Designing a minibinder against a helix-turn-helix transcriptional regulator

The target is a helix-turn-helix transcriptional regulator from Rhizobiaceae, or possibly one domain of it.

Target sequence: MTLTMDIEYFIAWRKRQGLTQEQLAEKILVSLPTVKKWERKARKLPPYIGFLMACVEKGIEPVGKDAMIRVDD

Starting binder sequence: PSPVEEARKVKEEVAKLKDEKLSKEELERVQDEADRRYDEIIEKSKSPEERVEIGVIFHIIYTIINALLDKAEEEEEQ

A model of the two together, with the target as the first chain:
Amino acid sequence: MTLTMDIEYFIAWRKRQGLTQEQLAEKILVSLPTVKKWERKARKLPPYIGFLMACVEKGIEPVGKDAMIRVDD
Amino acid sequence: PSPVEEARKVKEEVAKLKDEKLSKEELERVQDEADRRYDEIIEKSKSPEERVEIGVIFHIIYTIINALLDKAEEEEEQ
Repeated sequence: MTLTMDIEYFIAWRKRQGLTQEQLAEKILVSLPTVKKWERKARKLPPYIGFLMACVEKGIEPVGKDAMIRVDD
Repeated sequence: PSPVEEARKVKEEVAKLKDEKLSKEELERVQDEADRRYDEIIEKSKSPEERVEIGVIFHIIYTIINALLDKAEEEEEQ
């Protein structure tokens, strides 16, 4: 069994950062539909989401942004 | 195999699913297994450098799974 972050906490956190769903998606390198589905409880948050949230708070960009590979290939 | 090699194996397994037509329920099981594998692999990791690399690999894995879920969910809505 894997623990997952409370989605209401995640939503409140995003709003405290002053971020739209689209802005958050861009900062953590996920699709906008993914963030929307997380927040409407249609999809589980990944287990490492807290680390991504901490990076956003500290202004740290994900490693490898320019080296991201196509995932629909 | 090292924790990084285990993570890469999971990525290869998930990448093969791109060409398959899986149901939402099958993909949710894939996601559950990925969650379990992530926890196991991170627990085995001995260095911050390994954990960073594992995180990058799993972020890619979840991007694939999320894209497949998006497709499966759209097909079920039609």

All structures and binding outcomes here are computer predictions rather than measurements.

The first mutant makes three edits to the binder, D35Y+F58Y+L69W. In the starting design, D35 on helix 2 forms a salt bridge with target K44, while on helix 3 F58 grazes target Y48 and L69 rests against target R43. The mutant is predicted to bind more weakly, so the starting design remains the incumbent, the best design so far. No reliable placement on the target emerges, and the loss cannot be assigned to any one edit.

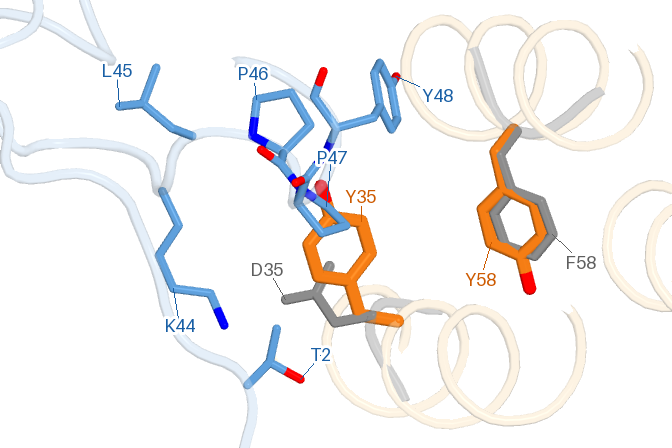
D35Y and F58Y are laid onto the earlier design's pose near target K44, P47 and Y48, with old side chains gray, new ones orange and target residues blue. Here and below, any dashes link polar atoms that lie close in one sampled model; the text goes by what most predictions agree on, which may be fewer bonds.

K18R changes a helix 1 lysine that lies against target V71. Predicted binding is about the same, and the incumbent stays. The arginine touches target I69 instead, so one long, positive side chain seems to serve as well as the other.

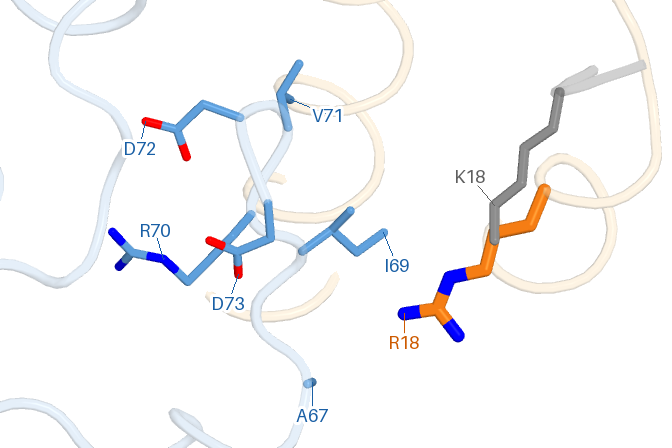
K18R is shown with target I69, V71 and their neighbours.

Next comes D35Y alone, replacing the aspartate that pairs with target K44. This mutant is predicted to bind more weakly and is set aside. It has no dependable bound arrangement, so contacts cannot tell us whether the missing charge or the added bulk matters.

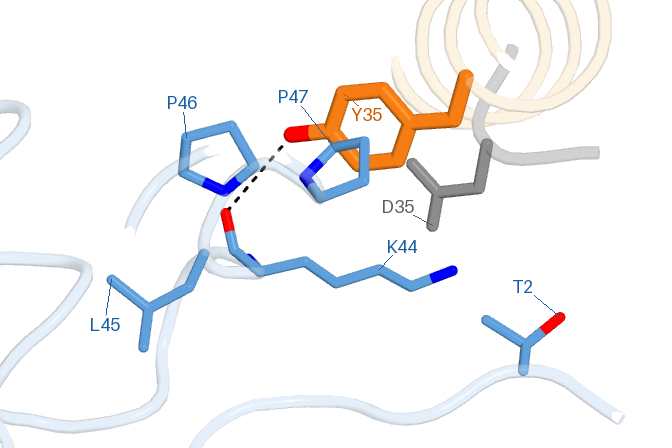
D35Y is shown beside target T2 and the stretch from K44 to P47.

D39N+N66E+E73W alters three polar positions. Binder D39 on helix 2 hydrogen bonds to target T2. On helix 3, N66 touches target T34 and hydrogen bonds to target R43, and E73 forms salt bridges with target K37 and R43. Weaker binding is predicted, and none of the edits is kept. The complex is too uncertain to read. Tryptophan cannot replace the glutamate's salt bridges, but either of the other edits could also be responsible.

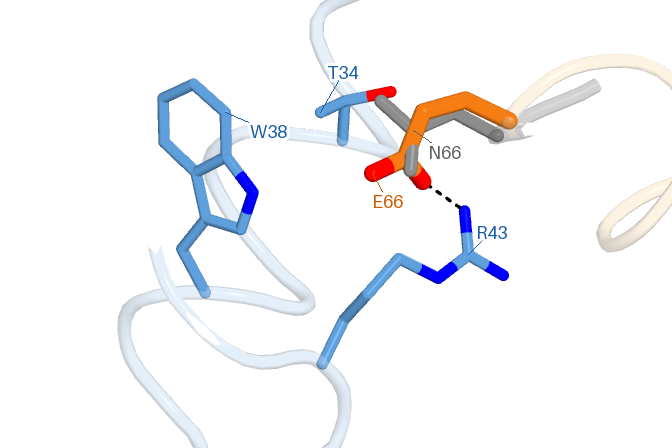
N66E is shown with target T34, W38 and R43.

V56H puts a histidine on helix 3, where the valine has no consistent contact with the target. The prediction is essentially unchanged, so valine stays. The histidine reaches target F51 and V63, a reminder that new contacts need not bring a gain. Perhaps the cost of partly burying a polar ring offsets the packing.

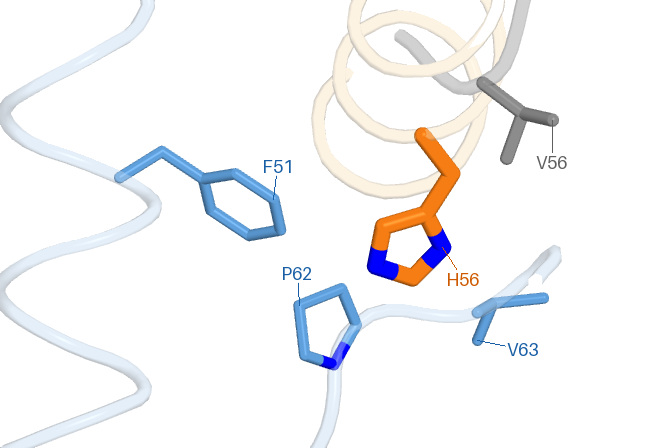
V56H is shown with target F51, P62 and V63.

H59L replaces a helix 3 histidine that hydrogen bonds to the backbone of target I28 and L29, and both leans against and hydrogen bonds to target Y48. The leucine mutant is predicted to bind more weakly and is dropped. Its position on the target is unresolved. Leucine's side chain cannot make hydrogen bonds, which suggests that this site needs more than nonpolar bulk.

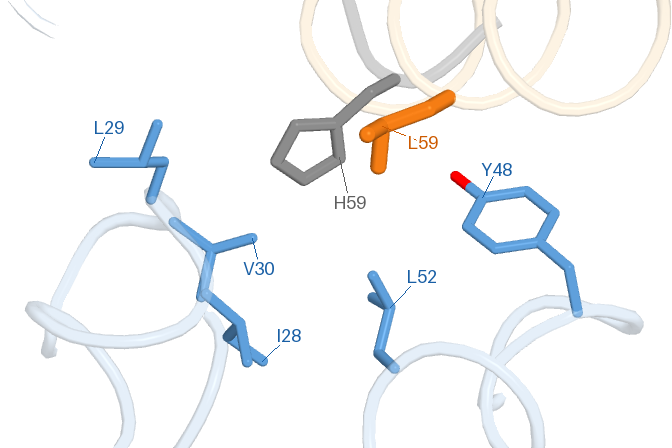
H59L is shown among target I28, L29, Y48 and L52.

D35S puts a small, neutral side chain in place of the aspartate paired with target K44. Predicted binding holds about level, and the incumbent is unchanged. The serine touches target P47 and the salt bridge is gone. That bridge therefore looks dispensable, and tyrosine's earlier trouble more likely came from fitting in its ring.

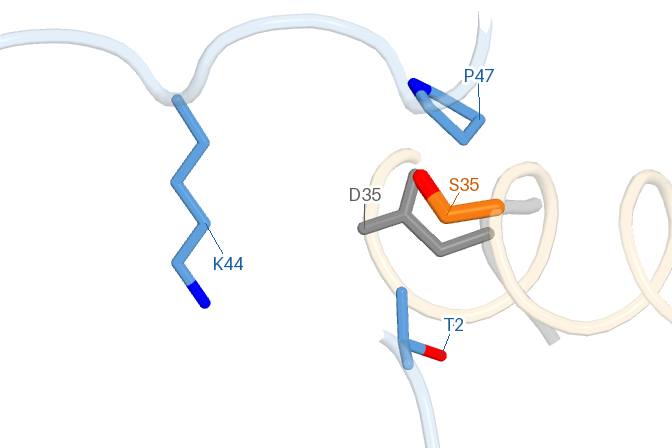
D35S is shown with target T2, K44 and P47.

D32E+H59V+I60F lengthens a helix 2 aspartate that pairs with target K44, removes the histidine bonded to target I28, L29 and Y48, and enlarges a helix 3 isoleucine that touches target I69. The combination is predicted to bind more weakly and is discarded. No trustworthy complex emerges. Given H59L, losing the histidine is a plausible cause, though this mutant does not isolate it.

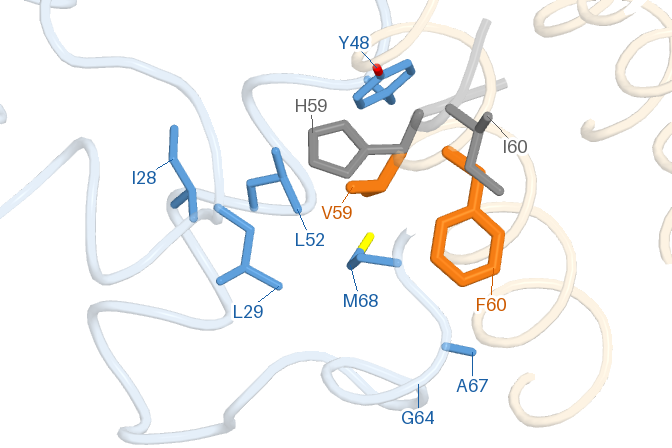
H59V and I60F are shown with target I28, L29, Y48, A67 and M68.

D70N turns a helix 3 aspartate, salt bridged to target R43, into its neutral amide. This mutant is predicted to bind more tightly and becomes the incumbent. The asparagine hydrogen bonds to target S31, T34 and R43. An amide can both donate and accept hydrogen bonds, whereas a carboxylate only accepts, and that versatility probably suits this patch of hydroxyl and basic groups.

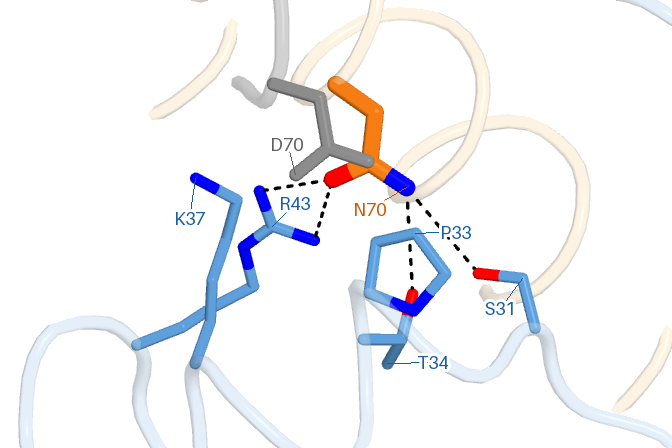
D70N is shown with target S31, T34, K37 and R43.

With D70N carried forward, Y62F removes the hydroxyl from a helix 3 tyrosine lying against target P46, P47 and Y48. The prediction is for weaker binding, so the edit is not adopted. The phenylalanine keeps target P47 and Y48 but loses P46. Binder T63 also leaves target M68, and binder N70 trades its hydrogen bond to target S31 for one to K37. The cost may come from a small shift in how the helix sits.

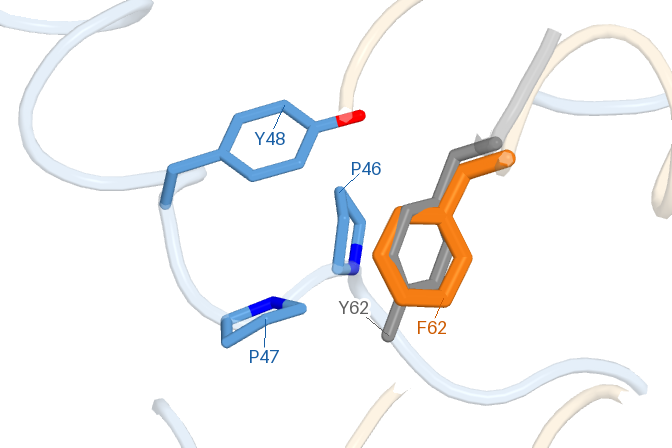
Y62F is shown against target P46, P47 and Y48.

D35Y is now made in the incumbent carrying N70, again replacing the partner of target K44. It is predicted to bind far more weakly, and the incumbent stands. The binder finds no convincing placement, so N70 is apparently not enough to accommodate the ring.

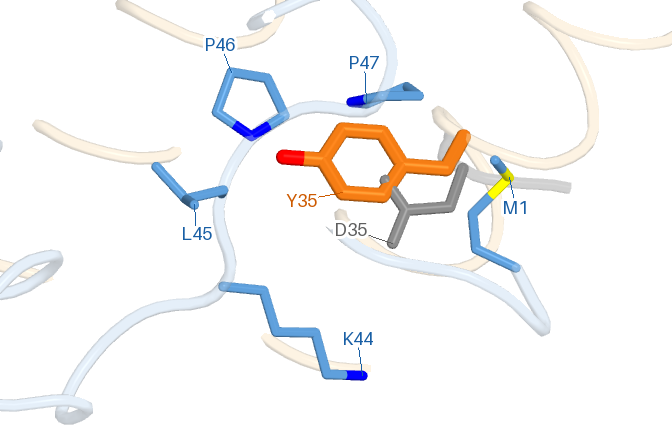
D35Y is shown near target M1, K44, L45 and P47.

D35Y+G55N+N66D combines that edit with two on helix 3. In the incumbent, D35 pairs with target K44, G55 has no lasting target contact, and N66 touches target T34 and hydrogen bonds to target R43. This mutant is predicted to bind far more tightly, and all three edits enter the incumbent.

Binder Y35 now lies against target T2, K44 and P47 and hydrogen bonds to the backbone of target L45. Binder N55 meets target Y48 and F51, while D66 keeps target T34 and forms a salt bridge with target R43. Elsewhere, binder V56 reaches target F51, H59 reaches target L52 and N70 bonds to target K37, although binder E73 loses its packing against that lysine. Since tyrosine alone was harmful twice, one or both helix 3 edits may seat the binder so that the ring fits. The credit belongs to the combination.

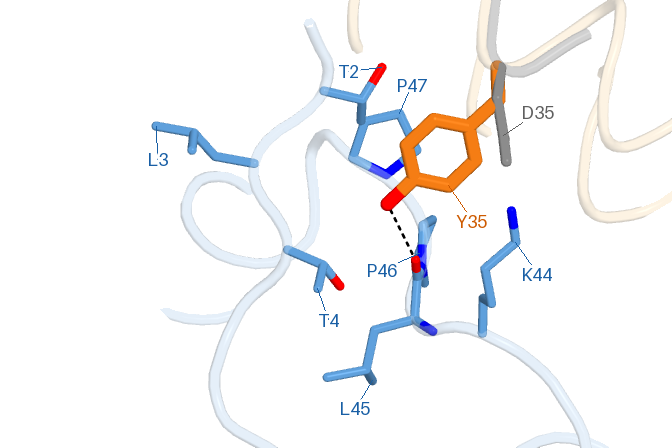
D35Y is shown with target T2, K44, L45 and P47.

N70L swaps the asparagine that hydrogen bonds to target S31, T34, K37 and R43 for a nonpolar residue of similar size. Predicted binding falls sharply, and asparagine stays. The leucine touches only target K37. Other contacts move too: binder Y62 leaves target P47 for T34 and W38, and binder N55 loses target Y48. The polar network at position 70 probably helps hold the helix in place.

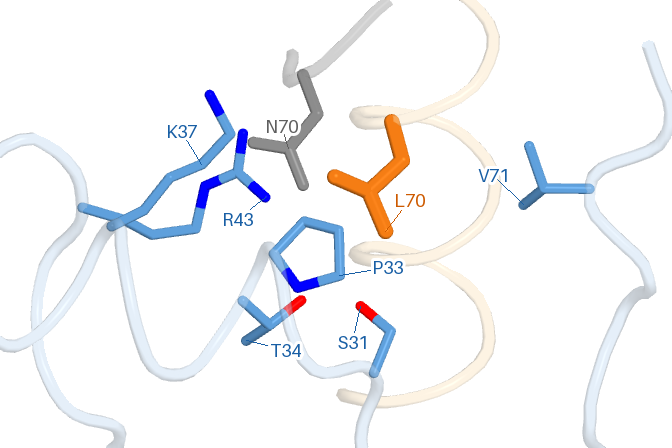
N70L is shown with target S31, T34, K37 and R43.

I60P replaces a helix 3 isoleucine that now touches target A67. The mutant is predicted to bind much more weakly and is rejected. The proline makes no persistent target contact, and binder V56 loses target F51, although the binder's own A67 gains target V71. Proline lacks the backbone NH that a helix uses for hydrogen bonding, so distortion of helix 3 may matter beyond the lost contact.

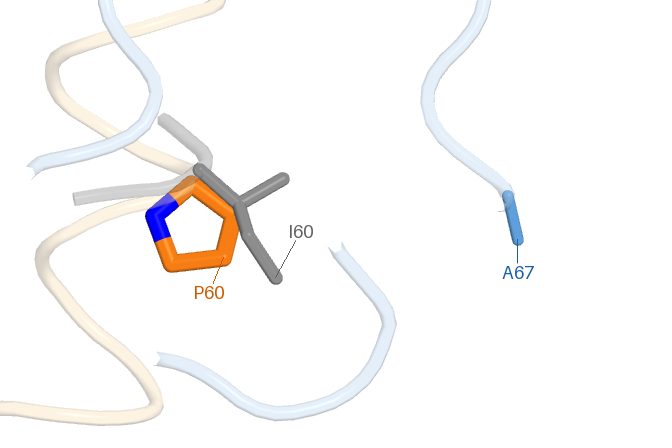
I60P is shown beside target A67.

Y62F is made in the current incumbent, where the tyrosine again rests on target P46, P47 and Y48. This time the mutant is predicted to bind more tightly, and it takes over as incumbent. As before, the phenylalanine keeps target P47 and Y48, and here binder I60 loses target A67. These contacts do not explain the gain. The reversal suggests that the hydroxyl's value depends on the edits made since, at binder positions 35, 55 and 66.

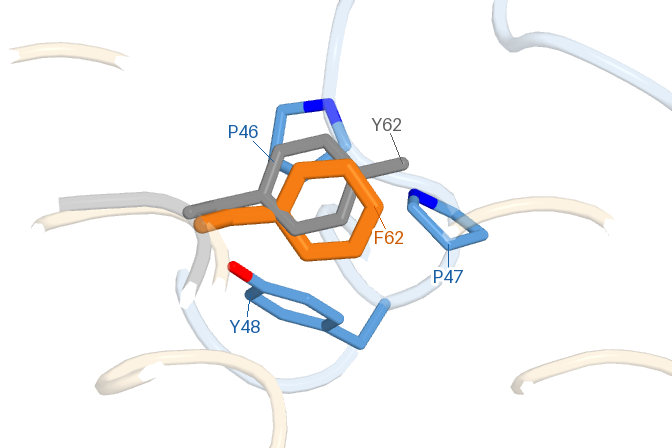
Y62F is shown with the target loop residues P46, P47 and Y48.

H59V, on its own, removes the histidine that now hydrogen bonds to target Y48 and the backbone of target I28 while nestling among target Y48, L52 and P62. Far weaker binding is predicted, so histidine is retained. The bound arrangement becomes uncertain, as it did with leucine. Both replacements are nonpolar, which supports the idea that the histidine anchors the binder by combining hydrogen bonds with a flat packing surface.

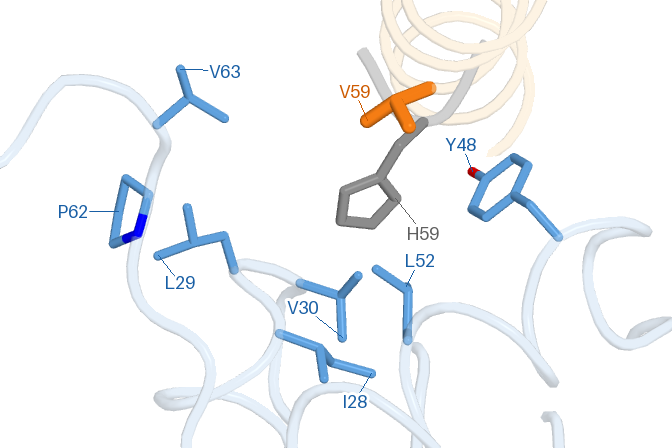
H59V is shown among target I28, Y48, L52 and P62.

D66H replaces the aspartate that touches target T34 and forms a salt bridge with target R43. The mutant is predicted to bind more weakly, and the incumbent holds. The histidine contacts target T34, W38 and R43, and binder F62 gains target P46, but the salt bridge disappears. The added packing seems to be worth less than a negative charge beside the arginine.

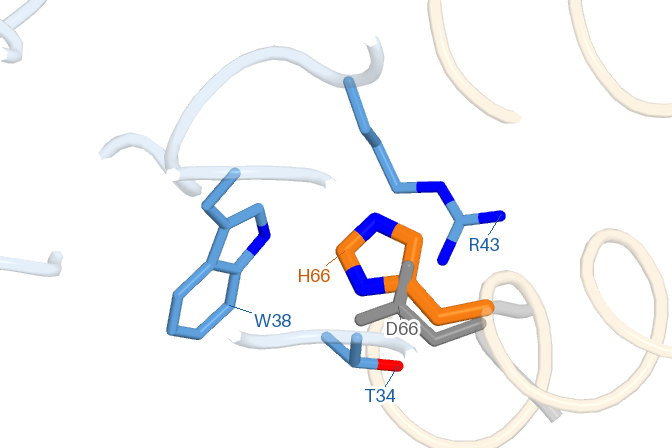
D66H is shown with target T34, W38 and R43.

D39I+T63M+E73Y changes the aspartate bonded to target T2, a helix 3 threonine touching target M68, and the glutamate paired with target K37 and R43. This mutant is predicted to bind far more weakly and is not kept. Binder I39 only brushes target P47, M63 meets target L29, and Y73 lies against target K37 without the salt bridges. Binder Y35 also loses its bond to target L45, while binder N55 and V56 lose target Y48 and F51, respectively. Lost polar contacts are a likely cause, but the edits cannot be judged separately.

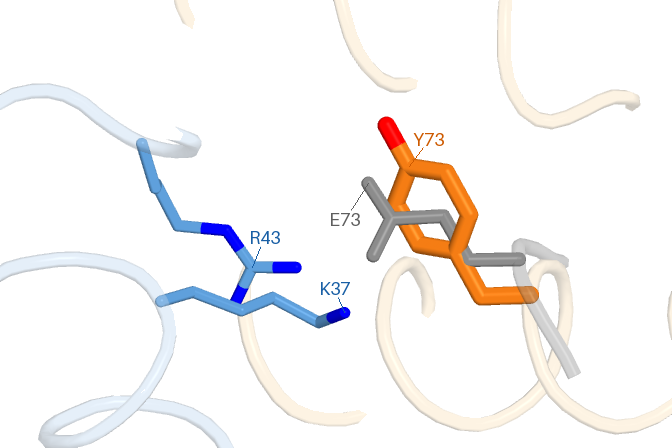
E73Y is shown with target K37 and R43.

The best design overall is the incumbent carrying D35Y+G55N+Y62F+N66D+D70N, which is predicted to bind far more tightly than the starting design, with a confidently modelled interface.

Final binder sequence: PSPVEEARKVKEEVAKLKDEKLSKEELERVQDEAYRRYDEIIEKSKSPEERVEINVIFHIIFTIIDALLNKAEEEEEQ

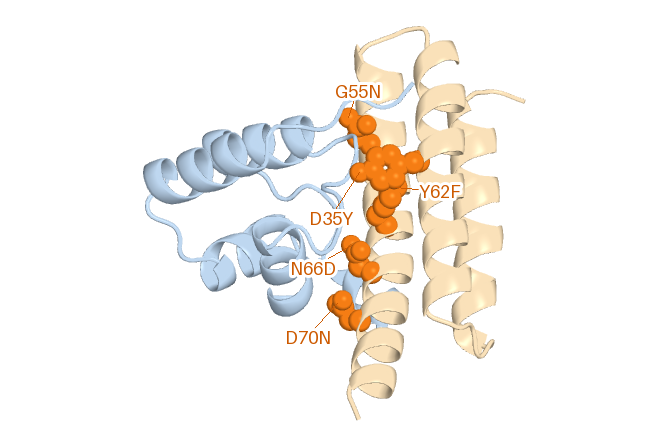
The whole final complex is shown with the target pale blue, the binder pale orange and the side chains that differ from the start as orange spheres.

For this target, the predictions favor a binder whose helix 3 carries most of the interface, with histidine at position 59 bonding to target Y48 and the backbone of target I28. They also favor polar side chains facing target S31, T34, K37 and R43: asparagine at 70 for hydrogen bonds and aspartate at 66 for a salt bridge. Glutamate at 73 adds salt bridges there, and aspartate at 39 bonds to target T2, though neither was edited alone.

Around target P46, P47, Y48 and F51, the favored surface is largely aromatic, made of binder Y35, Y38, F58 and F62 with N55 and V56 alongside. Some of these preferences are conditional. Tyrosine at 35 is favored only in company with N55 and D66, and phenylalanine at 62 only once all three are present. The predictions argue against nonpolar replacements at binder positions 59 and 70, histidine in place of aspartate at 66, and proline at 60 within the main binding helix.